# Refining a minibinder against the immunity protein Imm1

The target is Imm1 from *Saccharothrix ecbatanensis*, possibly a single domain of it: MDHTEWETMMYVGDSEFRVTQEGPHPNHQLRVSVRPAYGFAALNYMDQEDPHLTIANSYNPIRPVPDVDLIFSGSTGTVFPRTAAISIVDARSALVEWLMTRKRPSCIQWRPYDAY

The starting binder has 66 residues: MPPDVEMIVLGPPFPKDPEFQEVLEIHMSLARVIAKLSPTTRLGVIIRNDKTGEEHEYLIRKKPKQ

Here is the predicted structure of the unmutated complex.
């Protein structure tokens, strides 16, 4: 049975954009997938100013991994790796830190993500 | 919602779906942070239905001053 997941993209202000030949793009954006019923979320953070970790997924070091699939992209049908699933409490803390600092949150762990 | 913060809905009306409402509430909790930031800070949020592609966009920001 198909189910709907709600994917979220967040951005902060016009000063967070870079301009390319294809138009303005966010310099820093944060993608969030949340399954409130299961208590898990996954985050993907893009920071075009960080050449070593430009795109990263949240990382949960606890094993066994959460038994939940969190949508990464509805248009392609891709999901986050299950190691990206963290508690909603931790995800909220990361969102708060991001808004206050405009940088990749340090209160959670991250791993490189190469979408393809 | 702090009294000096507003939400501006840019897309279609929010769906009644209970999971959407729970997701919205998680993101709305950030309004307290926005209240503590500069008056020019805007948090843009796009919540997308993974099956239909329907997008709901809104901004959270401090209310403009006179």
């Amino acid at each position: 049975m198909d189910h709907t997941e709600w994917e979220t993209m967040m951005y902060v202000g016009d000063s967070e954009f870079r301009v390319t030949q294809e138009g303005p793009h966010p310099n820093h954006q944060l993608r969030v997938s949340v399954r409130p019923a299961y208590g898990f979320a996954a985050l993907n953070y893009m920071d075009q100013e960080d050449p070593h970790l430009t795109i990263a997924n949240s990382y949960n070091p606890i094993r066994p991994v959460p038994d939940v699939d969190l949508i990464f992209s509805g248009s392609t049908g891709t999901v986050f790796p299950r190691t990206a699933a963290i508690s909603i409490v931790d995800a909220r803390s990361a969102l708060v830190e991001w808004l206050m600092t405009r940088k990749r949150p340090s209160c959670i762990q991250w791993r490189p993500y190469d979408a393809y | 919602m702090p009294p000096d913060v507003e939400m501006i809905v840019l897309g279609p009306p929010f769906p009644k779906d209970p999971e959407f409402q729970e997701v919205l509430e998680i993101h709305m909790s950030l309004a307290r942070v926005i209240a503590k930031l500069s008056p020019t800070t805007r948090l843009g949020v796009i919540i997308r239905n993974d099956k239909t592609g329907e997008e709901h966009e809104y901004l959270i920001r401090k209310k403009p001053k006179q």

The binder's second strand pairs with the target strand running from Glu7 to Gly13. Its helix lies against a hydrophobic patch formed by target Met10, Leu95, Val96 and Leu99, while several binder side chains gather around target Trp6. Every structure and binding outcome here is predicted, and none is measured.

Each variant is built on the best design so far and compared with it. Changes always refer to the binder.

## 1. Leu30Tyr + Ile47Val

This variant ranks lower and is dropped. In the binder's helix, Tyr30 reaches target Arg92 but loses Met10 and Leu99, suggesting that the bulky ring fits this patch less well than leucine. On the strand, Val47 still touches target Trp6.

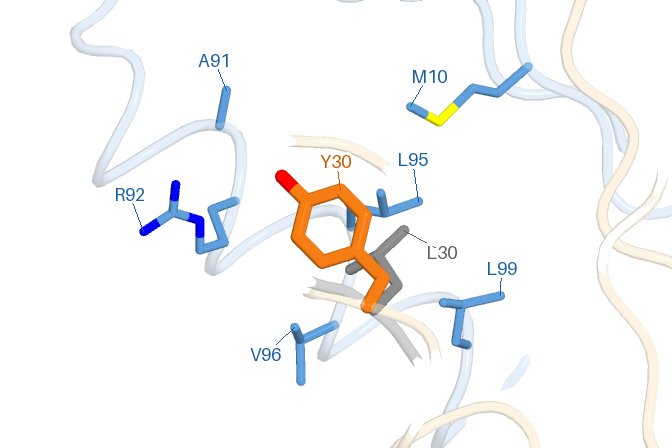
Leu30Tyr near target Met10, Arg92, Leu95 and Leu99, with the old side chain gray, the new one orange and target residues blue. Only one of the repeated predictions is pictured each time, with dashes for its possible hydrogen bonds; a bond that most other predictions lack is treated as absent in the text.

## 2. Glu19Ile + Gly44Tyr

The pair is computed to be favorable and is kept. Tyr44 retains glycine's backbone hydrogen bond to target Tyr11 and adds a ring against Tyr11 and Phe17, plausibly reinforcing the strand pairing. In the helix, Ile19 gives up a salt bridge to target Arg35 but stays against Trp6.

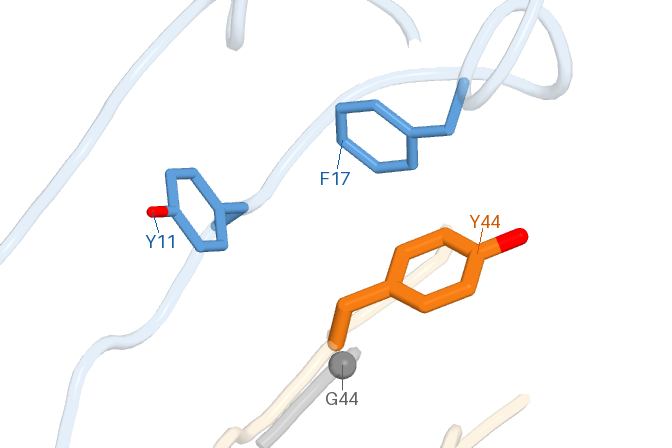
Gly44Tyr beside target Tyr11 and Phe17.

## 3. Leu37Arg + Thr41Asn

By the model, binding becomes much less likely, so neither loop change stays. Arg37 loses leucine's contact with target Leu99 and places a charge beside Met100. Asn41 lacks threonine's hydrogen bond to target Arg102. Either loss could matter.

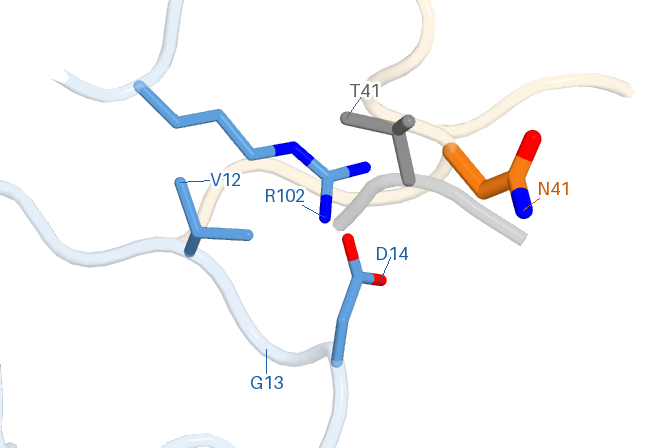
Thr41Asn near target Asp14 and Arg102.

## 4. Ser29Glu + Asp50Arg

The design ranks far lower and is set aside. Helix residue 29 trades a hydrogen bond with target Arg92 for a salt bridge. In the loop, Arg50 loses a hydrogen bond to target Glu5 and the contact with Ile71, settling near Arg35. Repulsion between the arginines may hurt this particular pose.

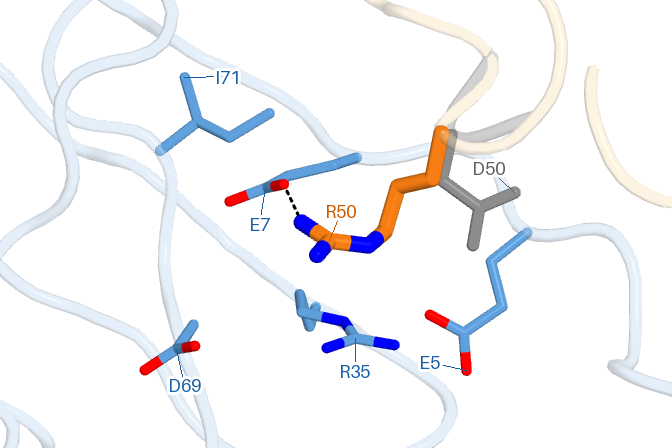
Asp50Arg near target Glu5, Glu7 and Arg35, with the old binder overlaid on the new pose.

## 5. Glu22Asp + Leu30Glu + Asp50Ile

This trio is computed to be strongly unfavorable and is discarded. No reliable bound arrangement emerges, so new contacts cannot be read. A charge replacing Leu30 against target Met10, Leu95 and Leu99 is one suspect, though Glu22 touched target Pro36 and Asp50 bonded to Glu5.

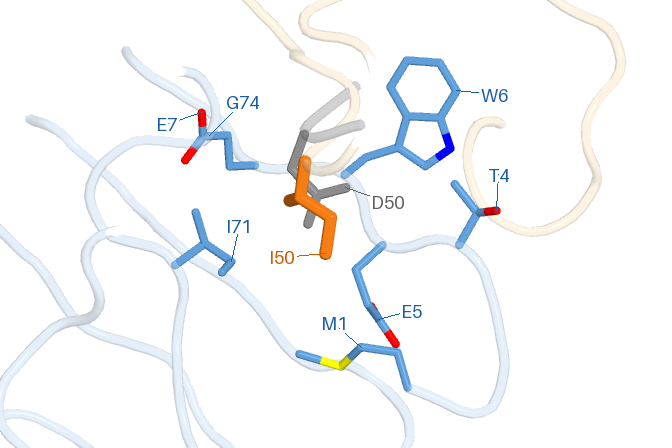
Asp50Ile with target Glu5, Glu7 and Ile71.

## 6. Ile46Leu + Glu57Gln

These conservative strand changes rank lower and are dropped. Leu46 preserves the backbone hydrogen bond to target Met9, and neither residue at 57 makes a lasting contact. The local contacts do not explain the decline.

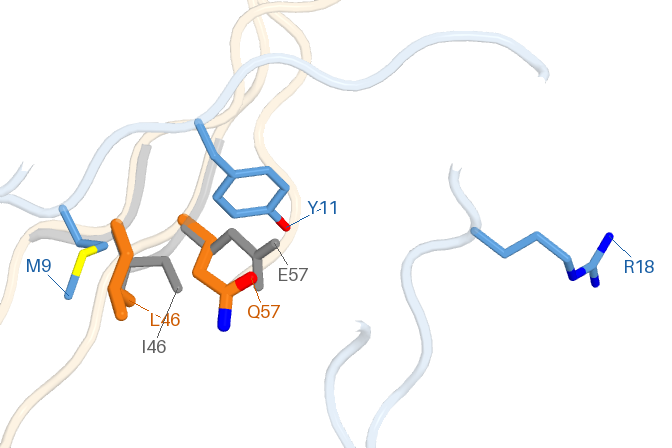
Ile46Leu + Glu57Gln near target Met9, Tyr11 and Arg18.

## 7. His27Asn + Tyr44Gly

The model finds this variant much less likely to bind, and it is abandoned. In the helix, Asn27 keeps target Met10 but loses histidine's contacts with Thr8 and Val32. Gly44 leaves target Tyr11 and Phe17 without the neighboring ring, probably an important loss.

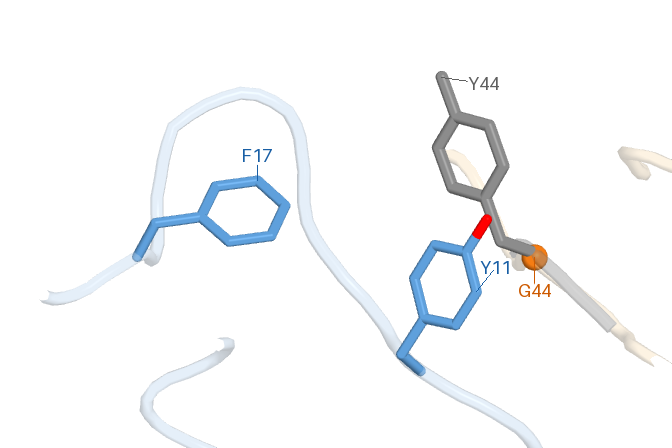
Tyr44Gly beside target Tyr11 and Phe17.

## 8. Val23Ile + Ser29Glu + Glu55Leu

Together these rank higher, and all are carried forward. The longer Ile23 in the helix touches target Trp6 instead of Val34, a reasonable hydrophobic match. Glu29 loses serine's hydrogen bond to target Arg92, and strand position 55 has no lasting contact before or after. The source of the gain is unclear.

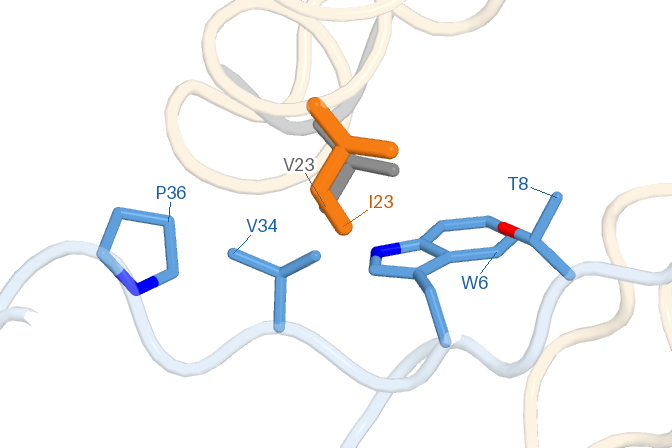
Val23Ile among target Trp6, Thr8, Val34 and Pro36.

## 9. Phe20Ile + Leu30Ile + Tyr44Ile

A steep fall in rank rules this variant out. Ile20 still meets target Trp6, but without an aromatic face. Ile30 loses target Val96, and Ile44 exchanges target Phe17 for Pro26. All remain hydrophobic, so shape may matter as much as oiliness.

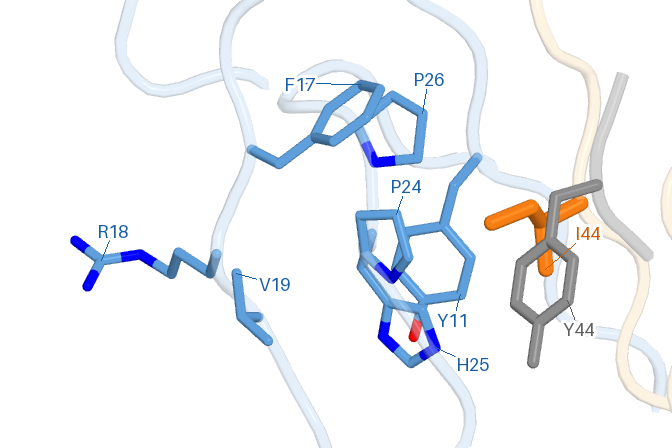
Tyr44Ile near target Tyr11, Phe17 and Pro26.

## 10. His27Asn + Asp50Arg

This combination is computed to be favorable and becomes the best design so far. Asn27 leaves target Thr8 and only grazes Met10. Arg50 keeps the backbone pairing with target Glu5, stays against Ile71 and reaches Gly74; its charge may suit the acidic surroundings. Both changes appeared in earlier losing variants, so their effects seem to depend on context.

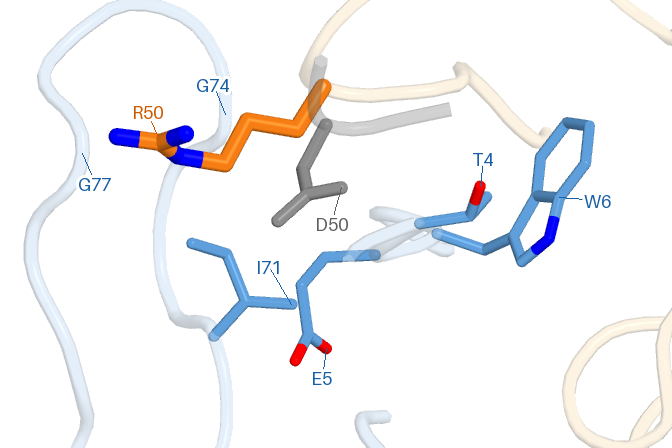
Asp50Arg near target Glu5, Ile71 and Gly74.

## 11. Pro15Leu + Arg50Asp

Binding is less likely by the model, so Pro15 and Arg50 remain. Leu15 touches target Trp6 as proline did, but may loosen its loop. Asp50 gains a hydrogen bond to target Gly74, yet loses Ile71 and sits near the like-charged Glu7.

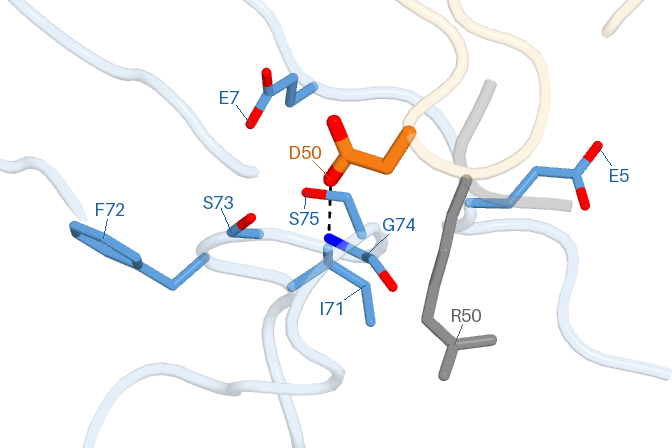
Arg50Asp near target Glu7, Ile71 and Gly74.

## 12. Leu30Tyr + Arg42Asn

The pair ranks far lower and is dropped. Tyr30 touches target Met10 but loses Val96 and Leu99, again suggesting a poor fit. On the strand, Asn42 keeps the backbone bond to target Gly13 but forfeits the salt bridge to Glu16. The binder shifts, pulling its Asp17 and Ile19 off target Trp6.

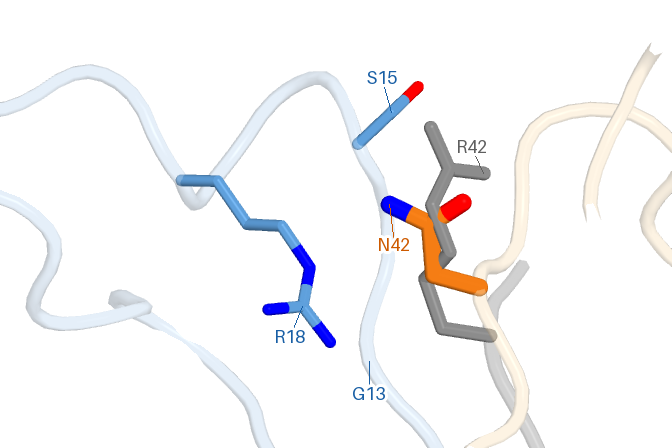
Arg42Asn near target Gly13, Ser15 and Arg18, with the old binder overlaid on the new pose.

## 13. Leu10Ile + Asp17Ala + Ile26Met

These changes are computed to be unfavorable and are not kept. In the helix, Met26 adds target Leu95 to its contact with Arg92, while loop position 10 still has no lasting contact. Ala17 removes a loop hydrogen bond and packing against target Trp6, the likeliest cost.

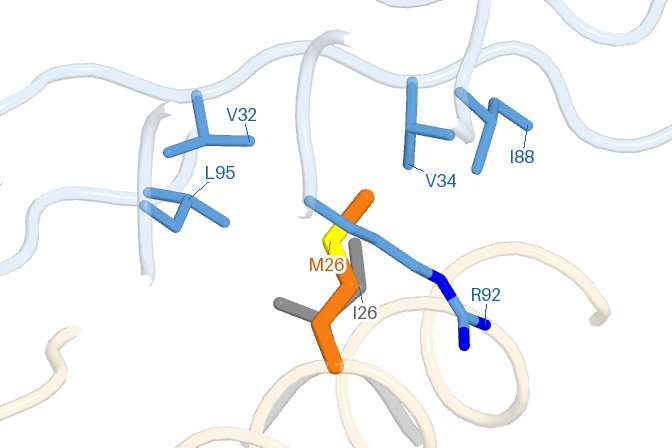
Ile26Met beside target Arg92 and Leu95.

## 14. Leu30Arg + Ile34Ala

The modelled chance of binding drops sharply, and the variant is discarded. Arg30 brings charge into the hydrophobic patch and loses target Val96 and Leu99, while the small Ala34 hardly reaches Leu99. The binder shifts, perhaps because its helix has lost its anchorage.

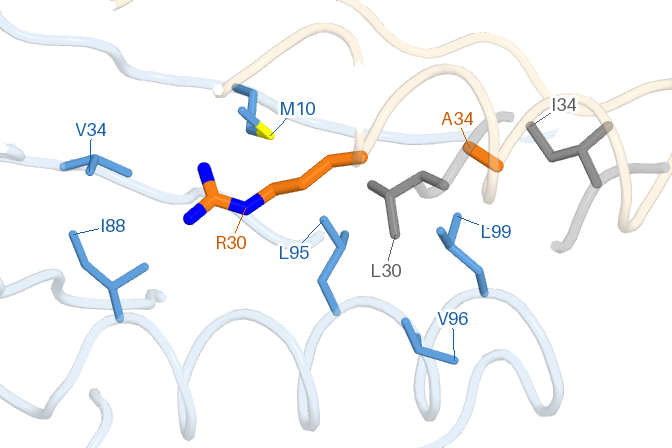
Leu30Arg + Ile34Ala facing target Met10, Leu95, Val96 and Leu99.

## 15. Arg42Tyr + Ile47Met

The rank is essentially unchanged, so the best design so far stands. Tyr42 loses the salt bridge to target Glu16 but lies against Gly13, Asp14 and Pro26, which may compensate. Met47 touches target Trp6 and Thr8 just as isoleucine did.

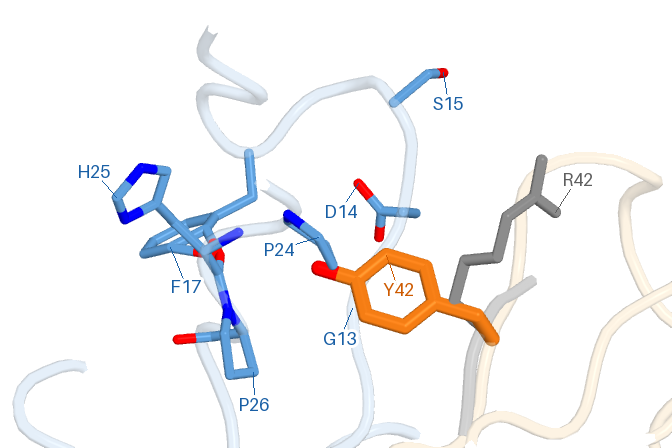
Arg42Tyr near target Gly13, Asp14 and Pro26.

## 16. Leu37Phe + Val45Trp

This variant is computed to be strongly unfavorable and is dropped. Phe37 retains target Leu99 and Met100, and on the strand Trp45 keeps Met10 and adds a hydrogen bond to Thr8. However, binder Pro15 and Asp17 lose target Trp6, suggesting that the extra bulk pushes the binder out of position.

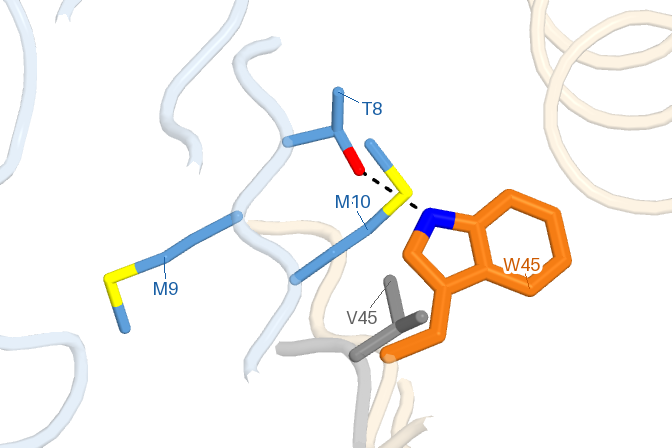
Val45Trp beside target Thr8, Met9 and Met10, with the old binder overlaid on the new pose.

## The resulting design

Variant 10 is the overall best: MPPDVEMIVLGPPFPKDPIFQEILEINMELARVIAKLSPTTRLYVIIRNRKTGELHEYLIRKKPKQ

It carries Glu19Ile + Val23Ile + His27Asn + Ser29Glu + Gly44Tyr + Asp50Arg + Glu55Leu. It ranks far above the start, and its interface is predicted with confidence.

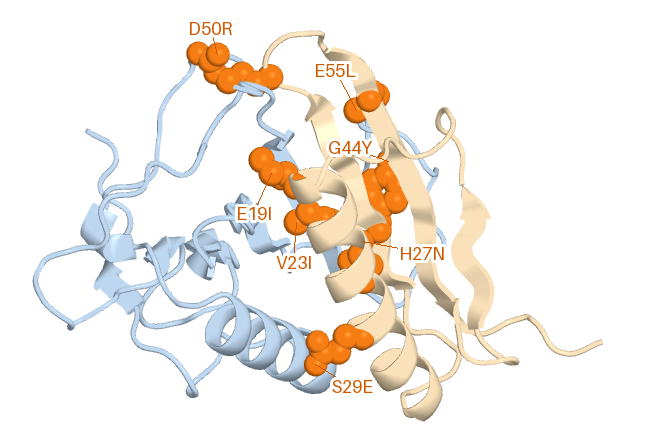
The final complex, with the target pale blue, the binder pale orange and changed side chains as orange spheres.

## What this target wants

Because changes came in groups, preferences at single positions are inferences. The predictions favor a binder strand paired through its backbone with target Glu7, Met9, Tyr11 and Gly13. Along it, they favor aromatic Tyr44 against target Tyr11 and compact Val45 against Met10. Binder position 42 appears to accept arginine or tyrosine, and 47 isoleucine or methionine.

Against target Leu95, Val96, Leu99 and Met100, the predictions favor aliphatic side chains: binder Leu30, Val33, Ile34 and Leu37. Around target Trp6, they favor keeping binder Pro15, Ile19, Phe20 and the hydrogen bond from Asp17. At the edges, binder Glu22 and Glu29 form salt bridges with target Arg92, and Arg50 suits the region near target Glu5, though only in some contexts.

The predictions argue against charge or large rings at binder positions 30 and 37, bulk at 45, trimming 34, and removing the ring at 44.